Scientist: The target is a bacterial ArsR family transcriptional regulator: MSKEEKIMTLHPQGKAGVNILKRRYDFIKDFFLKIVQEHGTITFEKLGDMAVDQLTESFDGKVLWYIVTVKLDLEVRGIIERIPKTSPHQLRMKN

The starting nanobody, numbered sequentially like the target, is: EVQLVESGGGLVQAGGSLRLSCVASGITRGLVLAAWYRQPPGNERDWVATIEDDDTDYADSVKGRFTVSRDNAKNTLYLQMNSLEPEDTATYYCWDLRRDIWGQGTLVTVSS

Modelled complex:
Amino acid sequence: MSKEEKIMTLHPQGKAGVNILKRRYDFIKDFFLKIVQEHGTITFEKLGDMAVDQLTESFDGKVLWYIVTVKLDLEVRGIIERIPKTSPHQLRMKN
Amino acid sequence: EVQLVESGGGLVQAGGSLRLSCVASGITRGLVLAAWYRQPPGNERDWVATIEDDDTDYADSVKGRFTVSRDNAKNTLYLQMNSLEPEDTATYYCWDLRRDIWGQGTLVTVSS
Repeated sequence: MSKEEKIMTLHPQGKAGVNILKRRYDFIKDFFLKIVQEHGTITFEKLGDMAVDQLTESFDGKVLWYIVTVKLDLEVRGIIERIPKTSPHQLRMKN
Repeated sequence: EVQLVESGGGLVQAGGSLRLSCVASGITRGLVLAAWYRQPPGNERDWVATIEDDDTDYADSVKGRFTVSRDNAKNTLYLQMNSLEPEDTATYYCWDLRRDIWGQGTLVTVSS
């Protein structure tokens, strides 16, 4: 296949997401969920730091941008949730 | 506590220029991944520009007219707006994507 499959991500409040390569989405999603599950609760900033530290050499895209993009998507899909009115805000798996 | 404050908005004639500032407080390493959005009166908030490190990206409607930049030593994000048109009238917001926080906005009004 000369073109890679893409996925349209979801954005909160029904706004348009972004159309990204599915292999990049899946890679970031798998990393994201592994970290959240391992920690139970983690701040979004710390998760971003871990992603930069662990993925910058192996991921063929801008790590932080994809982490943000996938985080928004996972929240809209009901896979993760943020703890409201916290700074720095915290994330956990949605049961 | 992290806060973002936008400034520099105001009334300007079509064809004019403005420079918006977004000052972040309560952070120690600057605005690594940040964006400008705008909300025209009675409309939804629309993406304007994003900056990550030295890489910038712009909405088609502002390419060539707007420039995003930042000064990490001052924890400040800038939006230079040139060749302003009445359609650029909006409240402009900065967004720290890294921390998922927004500023309160600064109003830009472009008169014809």

Colleague: Nothing here is measured in a lab, as every structure and every effect comes from a computed prediction.

Scientist: Do L33F and D100W make this nanobody a better binder?

Colleague: Yes, they are predicted to. The binder's D100, in CDR3, forms a salt bridge with target K71 and touches H89, but sits near the like charge of E75. W100 instead packs against target F44, V68, K71, L72 and H89. In CDR1, F33 adds target W65 to leucine's contacts with L64 and V68. Covering more hydrophobic surface probably helps, though neither replacement can be credited alone. Both carry forward.

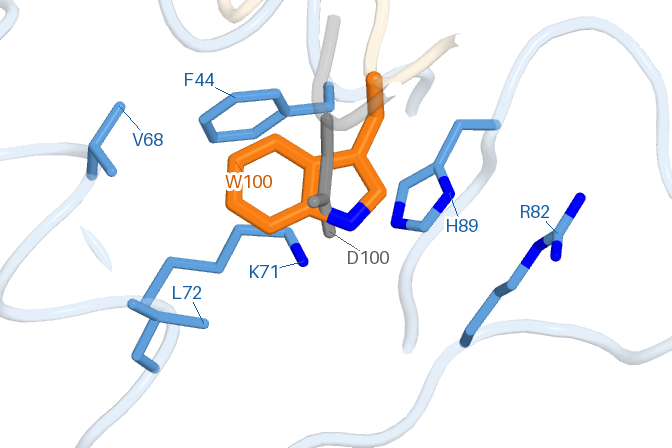
D100W, with the old side chain in gray, the new one in orange, and target F44, V68, K71, L72, R82 and H89 in blue. Only one of the repeated predictions is pictured each time, with dashes for its possible hydrogen bonds; the text follows the consensus of the predictions, so the two can differ.

Scientist: Is the L97A variant worse at binding than the best design so far?

Colleague: No, it is predicted to be better, and A97 stays. In CDR3, the binder's L97 rests on target V68, whereas alanine only grazes F44 and V68. Binder R98 also loses a hydrogen bond to the backbone of target E45. These reduced contacts don't explain the gain.

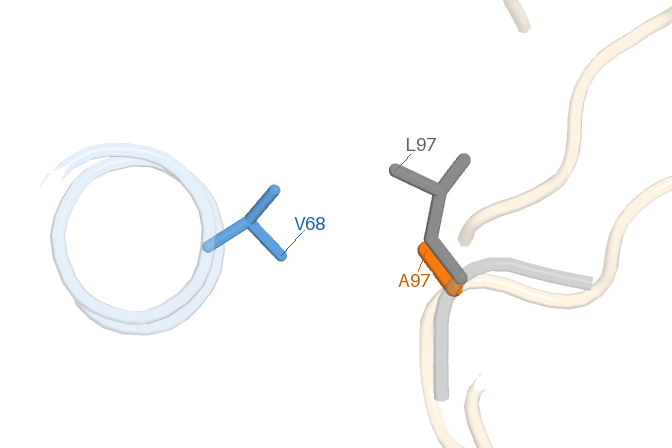
L97A beside target V68.

Scientist: What's the effect of R29K on binding?

Colleague: Positive, by prediction, so K29 is kept. The binder's R29, in CDR1, forms a salt bridge with target D49, while lysine keeps the charge but finds no steady partner. Elsewhere, binder W95 gains contact with target V68, so the benefit may be indirect.

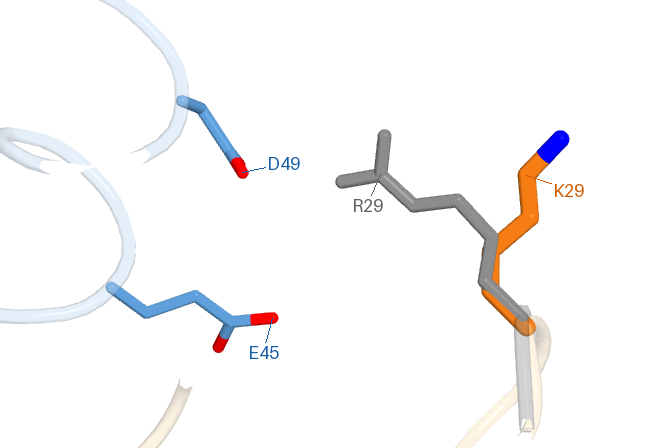
R29K with target E45 and D49.

Scientist: Does F33L reduce how well the binder holds onto the target?

Colleague: No, the predicted hold is about the same. In this design, either side chain touches target L64 and W65, which suggests leucine supplies enough hydrophobic surface. Binder R98 trades its contact with target L64 for a salt bridge with E45. The best design so far keeps F33.

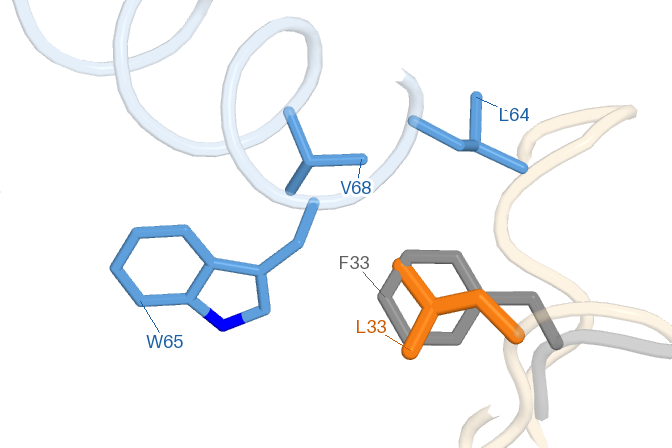
F33L with target L64, W65 and V68.

Scientist: Would A34V and E52L hurt how this binder sticks?

Colleague: No, they are expected to help, and both carry forward. In CDR2, the binder's E52 lies against target K62, and leucine reaches W65 too, plausibly suiting that ring and the lysine's hydrocarbon stem. Binder position 34, in CDR1, has no steady target contact either way. Binder F33 takes over from W95 in touching target V68, and binder R98 gains a salt bridge with target E45. Either replacement could be responsible.

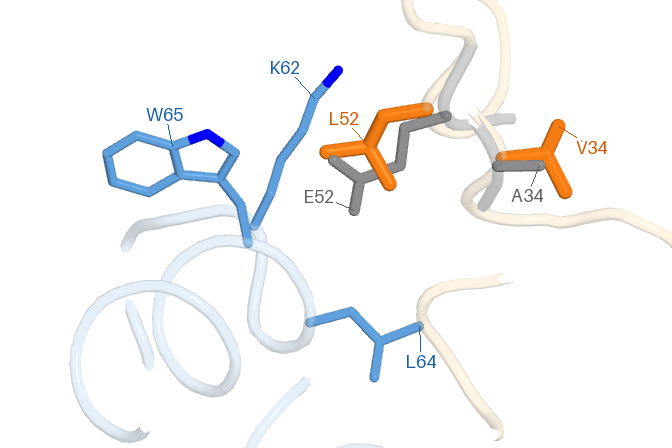
E52L and A34V with target K62, L64 and W65.

Scientist: Do F33Y, L52A and R98T make it a better binder?

Colleague: No, a far worse one in the prediction, and they are dropped. Beforehand, binder F33 and L52 together cover target K62, L64, W65 and V68, while binder R98 pairs with target E45 and D49. The variant has no reliable placement on the target. Losing arginine's charge and leucine's bulk may be costly, but the three effects can't be separated.

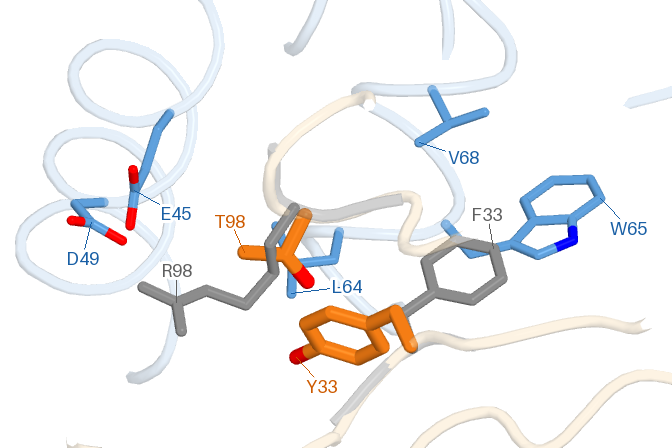
F33Y and R98T, laid onto the earlier design's pose, with target E45, D49, L64, W65 and V68.

Scientist: Is the variant with D55R, A97G and R99Y worse at binding than the best design so far?

Colleague: Yes, it is predicted to be far worse, so none is kept. The binder's D55, in CDR2, and R99, in CDR3, form salt bridges with target K62 and E45 respectively. The replacements remove both charge pairings, and glycine may loosen CDR3. That remains inference, because the variant can't be positioned with confidence.

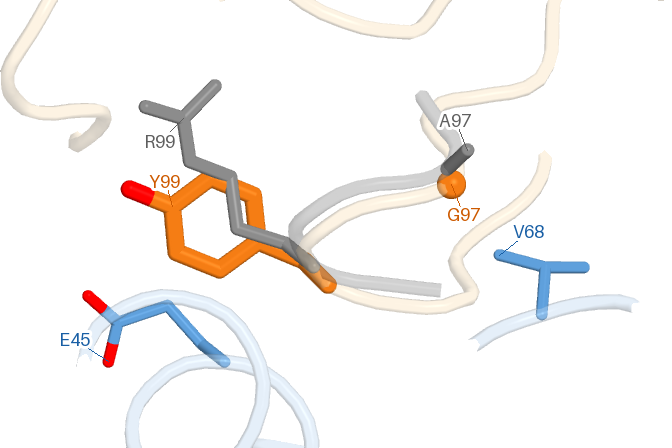
R99Y and A97G with target E45 and V68.

Scientist: What does R99H do to binding?

Colleague: Neutral is the prediction. Histidine still lies against target E45, with a hydrogen bond in place of the salt bridge, so a full positive charge seems unnecessary here. Binder E44 and W95 gain contacts with target K15 and V68 respectively, without a net benefit. The binder keeps R99.

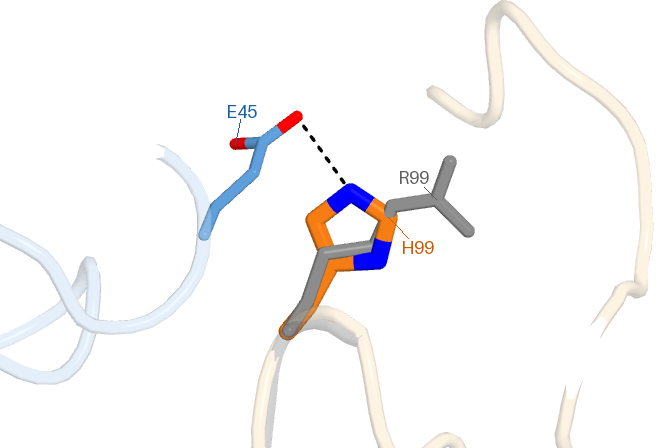
R99H beside target E45.

Scientist: Does D55I weaken the binder's hold?

Colleague: No, the modelled hold is essentially unaffected. The binder's D55 forms a salt bridge with target K62, which isoleucine merely brushes. That bridge apparently contributes little, as is common when water competes for both charges. D55 stays.

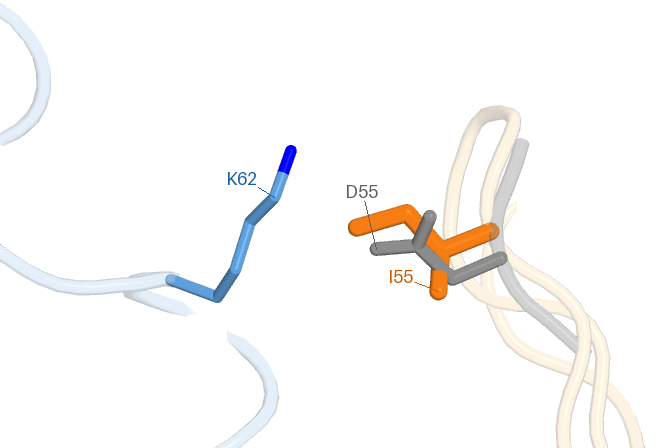
D55I beside target K62.

Scientist: Would F33V hurt how it sticks to the target?

Colleague: Yes, it's predicted to hurt badly, and F33 stays. The binder's phenylalanine spans target L64, W65 and V68, whereas the valine design finds no convincing pose. Valine is hydrophobic too, but it is shorter than the tolerated leucine and branches near the backbone, so it probably can't reach across this patch.

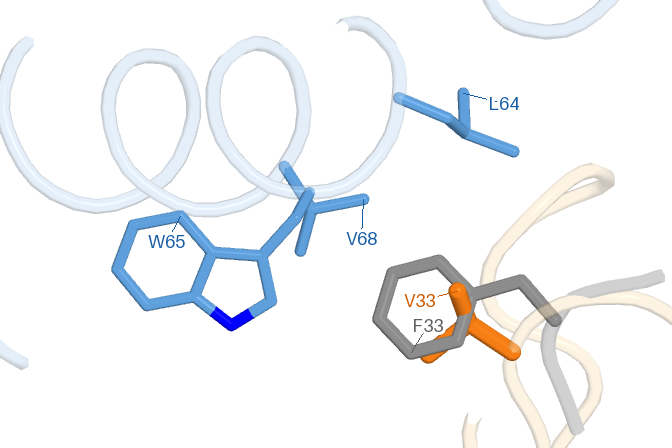
F33V with target L64, W65 and V68.

Scientist: Do A97L and W100D make this a better binder?

Colleague: No, the prediction is a far worse one, and both are discarded. Restoring these starting residues removes the tryptophan that covers target F44, V68, K71, L72 and H89, and leaves no trustworthy pose. Losing that ring is a likely cause, but leucine at binder position 97 already compares poorly with alanine, so both may contribute.

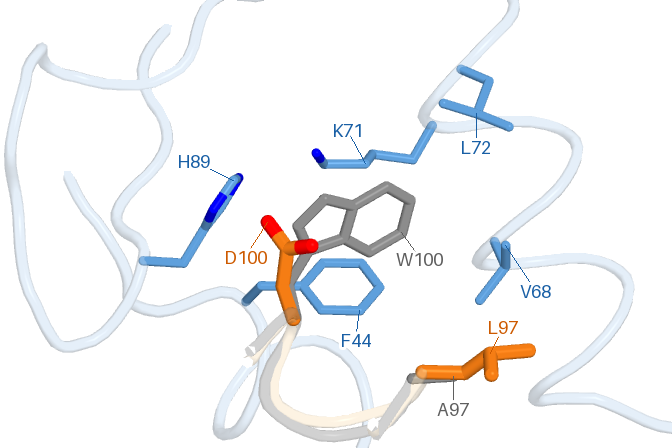
W100D and A97L, laid onto the earlier design's pose, with target F44, V68, K71, L72 and H89.

Scientist: Does the variant with L52F and W100D bind worse than the best design so far?

Colleague: Yes, its computed binding is far worse, so neither is kept. Binder F52 adds target L64 to leucine's contacts. Binder D100 touches target F44 and H89 and pairs with K71, but gives up V68 and L72 and sits near the negative E75. Binder R98 also loses its bridge to target E45. The new salt bridge seems a poor exchange for tryptophan's broad packing, although F52 may share the blame.

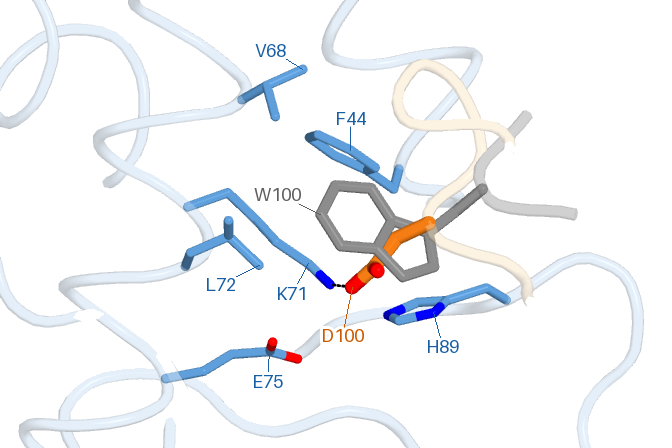
W100D with target F44, V68, K71, L72, E75 and H89.

Scientist: What's the effect of F33M?

Colleague: Neutral, as modelled. Methionine keeps the contacts with target L64 and W65 but loses V68, which binder W95 picks up. Binder R98 comes away from target L64. A long, flexible hydrophobic chain can apparently stand in for the ring. The best design so far retains F33.

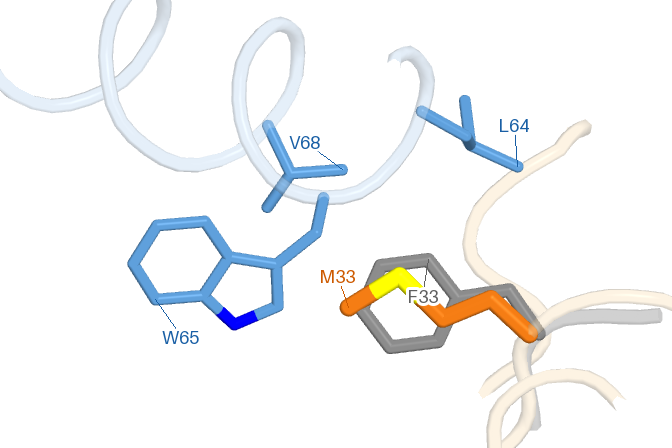
F33M with target L64, W65 and V68.

Scientist: Do F33Y, A97F and R99H reduce how well the binder holds on?

Colleague: No, the predicted hold becomes firmer, and all three carry forward. Binder Y33 keeps phenylalanine's contacts with target L64, W65 and V68. Binder F97 rests on target V68, which alanine only skims, and binder H99 swaps the salt bridge with target E45 for a hydrogen bond. Elsewhere, binder K29 gains packing against target D49, and binder R45 loses a backbone hydrogen bond to target K15. Since R99H alone is neutral, the other two are likelier contributors, but neither is isolated.

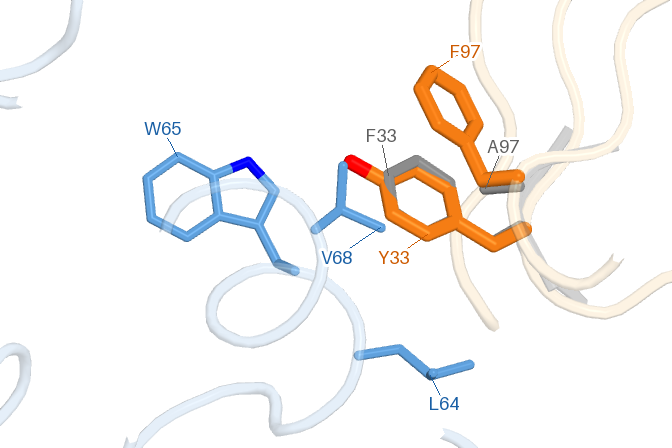
F33Y and A97F with target L64, W65 and V68.

Scientist: Would Y33Q hurt how this binder sticks?

Colleague: Yes, it's expected to hurt a great deal, so Y33 stays. The binder's tyrosine lies across target L64, W65 and V68, while the glutamine design has no dependable placement. Glutamine is nearly as long as the tolerated methionine, which suggests its polar amide is what this hydrophobic patch disfavors.

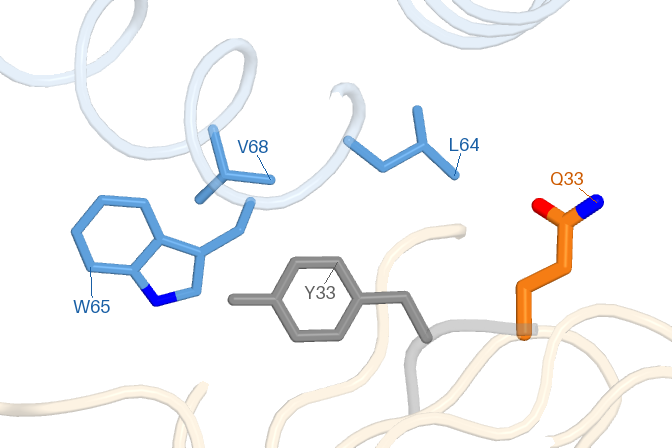
Y33Q with target L64, W65 and V68.

Scientist: Does K29Y make it a better binder?

Colleague: No, a far worse one by prediction, and K29 remains. In the best design so far, that lysine both touches target D49 and forms a salt bridge with it. With tyrosine, the binder's position becomes uncertain. The lost charge or the bulky ring may be responsible.

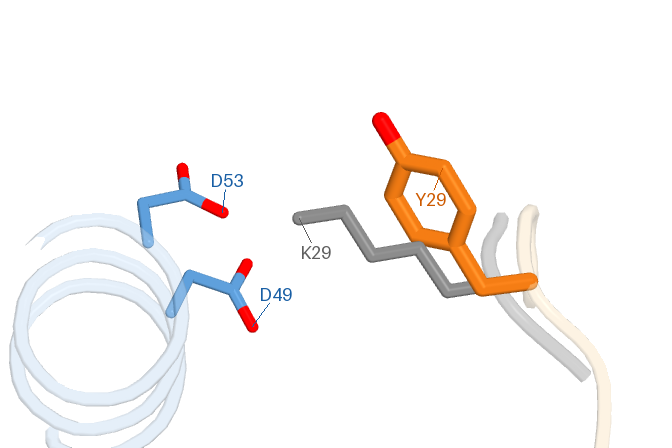
K29Y, laid onto the earlier design's pose, with target D49 and D53.

Scientist: Is the variant with K29E and Y33R worse at binding than the best design so far?

Colleague: Yes, it is predicted to be far worse, and both are dropped. No reliable pose emerges, so the explanation rests on the old contacts. Binder E29 would face the like charge of target D49, and binder R33 would bring a charge to target L64, W65 and V68. Either could account for the loss.

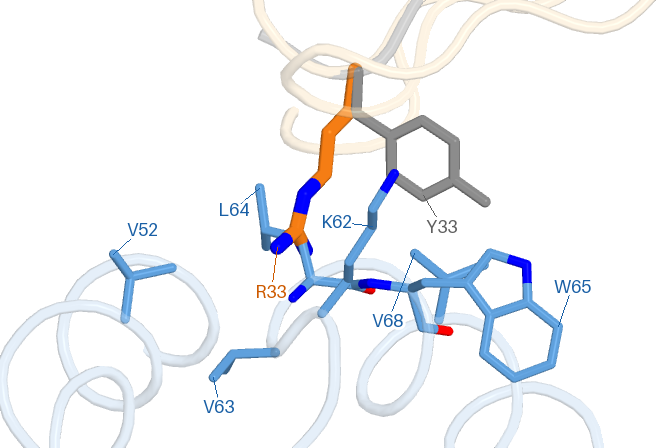
Y33R, laid onto the earlier design's pose, with target V52, K62, V63, L64, W65 and V68.

Scientist: Briefly, what's the effect of R98Y on binding?

Colleague: Strongly negative in the prediction, so R98 stays. The binder's arginine bridges target E45 and D49 and leans on L64. Tyrosine instead lies against target F44, E45 and V68, and the pose shifts. Binder Y33 leaves target L64 and W65 for L72 and a hydrogen bond to H11. Binder Y37 bonds to the backbone of target Q13, and binder K29 loses its packing against target D49. Arginine's paired salt bridges probably help orient the whole nanobody.

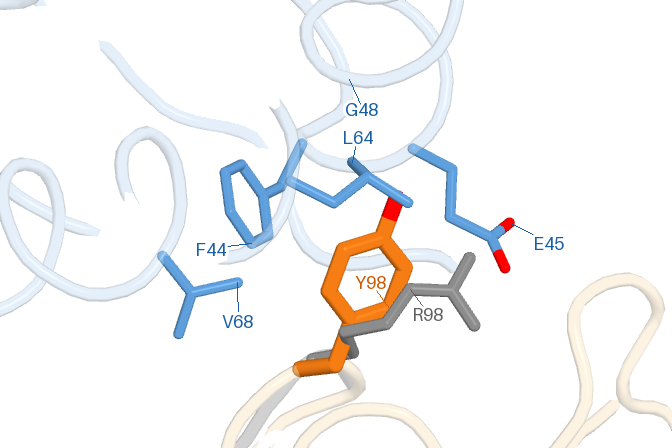
R98Y, with the old binder laid onto the new pose, beside target F44, E45, G48, L64 and V68.

Scientist: Which design is best overall?

Colleague: The one carrying R29K, L33Y, A34V, E52L, L97F, R99H and D100W. It has a confidently modelled interface and is predicted to bind far better than the starting nanobody. Its sequence is: EVQLVESGGGLVQAGGSLRLSCVASGITKGLVYVAWYRQPPGNERDWVATILDDDTDYADSVKGRFTVSRDNAKNTLYLQMNSLEPEDTATYYCWDFRHWIWGQGTLVTVSS

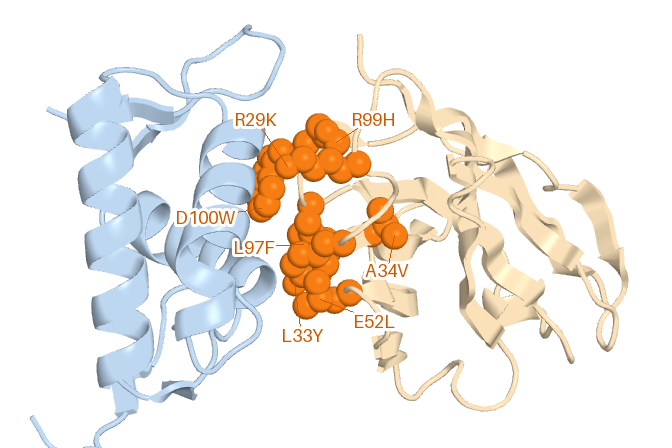
The whole final complex, with the target in pale blue, the binder in pale orange and the side chains that differ from the start as orange spheres.

Scientist: What does this target want from a binder?

Colleague: The predictions favor broad hydrophobic cover of its helices, with positive charges facing the acidic residues nearby. Binder position 100 does well with tryptophan across target F44, V68, K71, L72 and H89. Binder position 33 needs an aromatic or long hydrophobic side chain against target L64 and W65, with tyrosine, phenylalanine, leucine and methionine all accommodated. On the acidic side, the favored arrangement has binder R98 bridging target E45 and D49, and binder K29 beside target D49.

Binder L52 and F97 add packing, though their support comes only from combined replacements, and at position 97 alanine beats leucine, so bulk alone is no guide. Binder positions 55 and 99 look more forgiving, since each can lose its salt bridge at little predicted cost. On the binder, the predictions argue against short, strongly polar or charged side chains at 33, aspartate at 100, and giving up the positive charge at 29 or 98.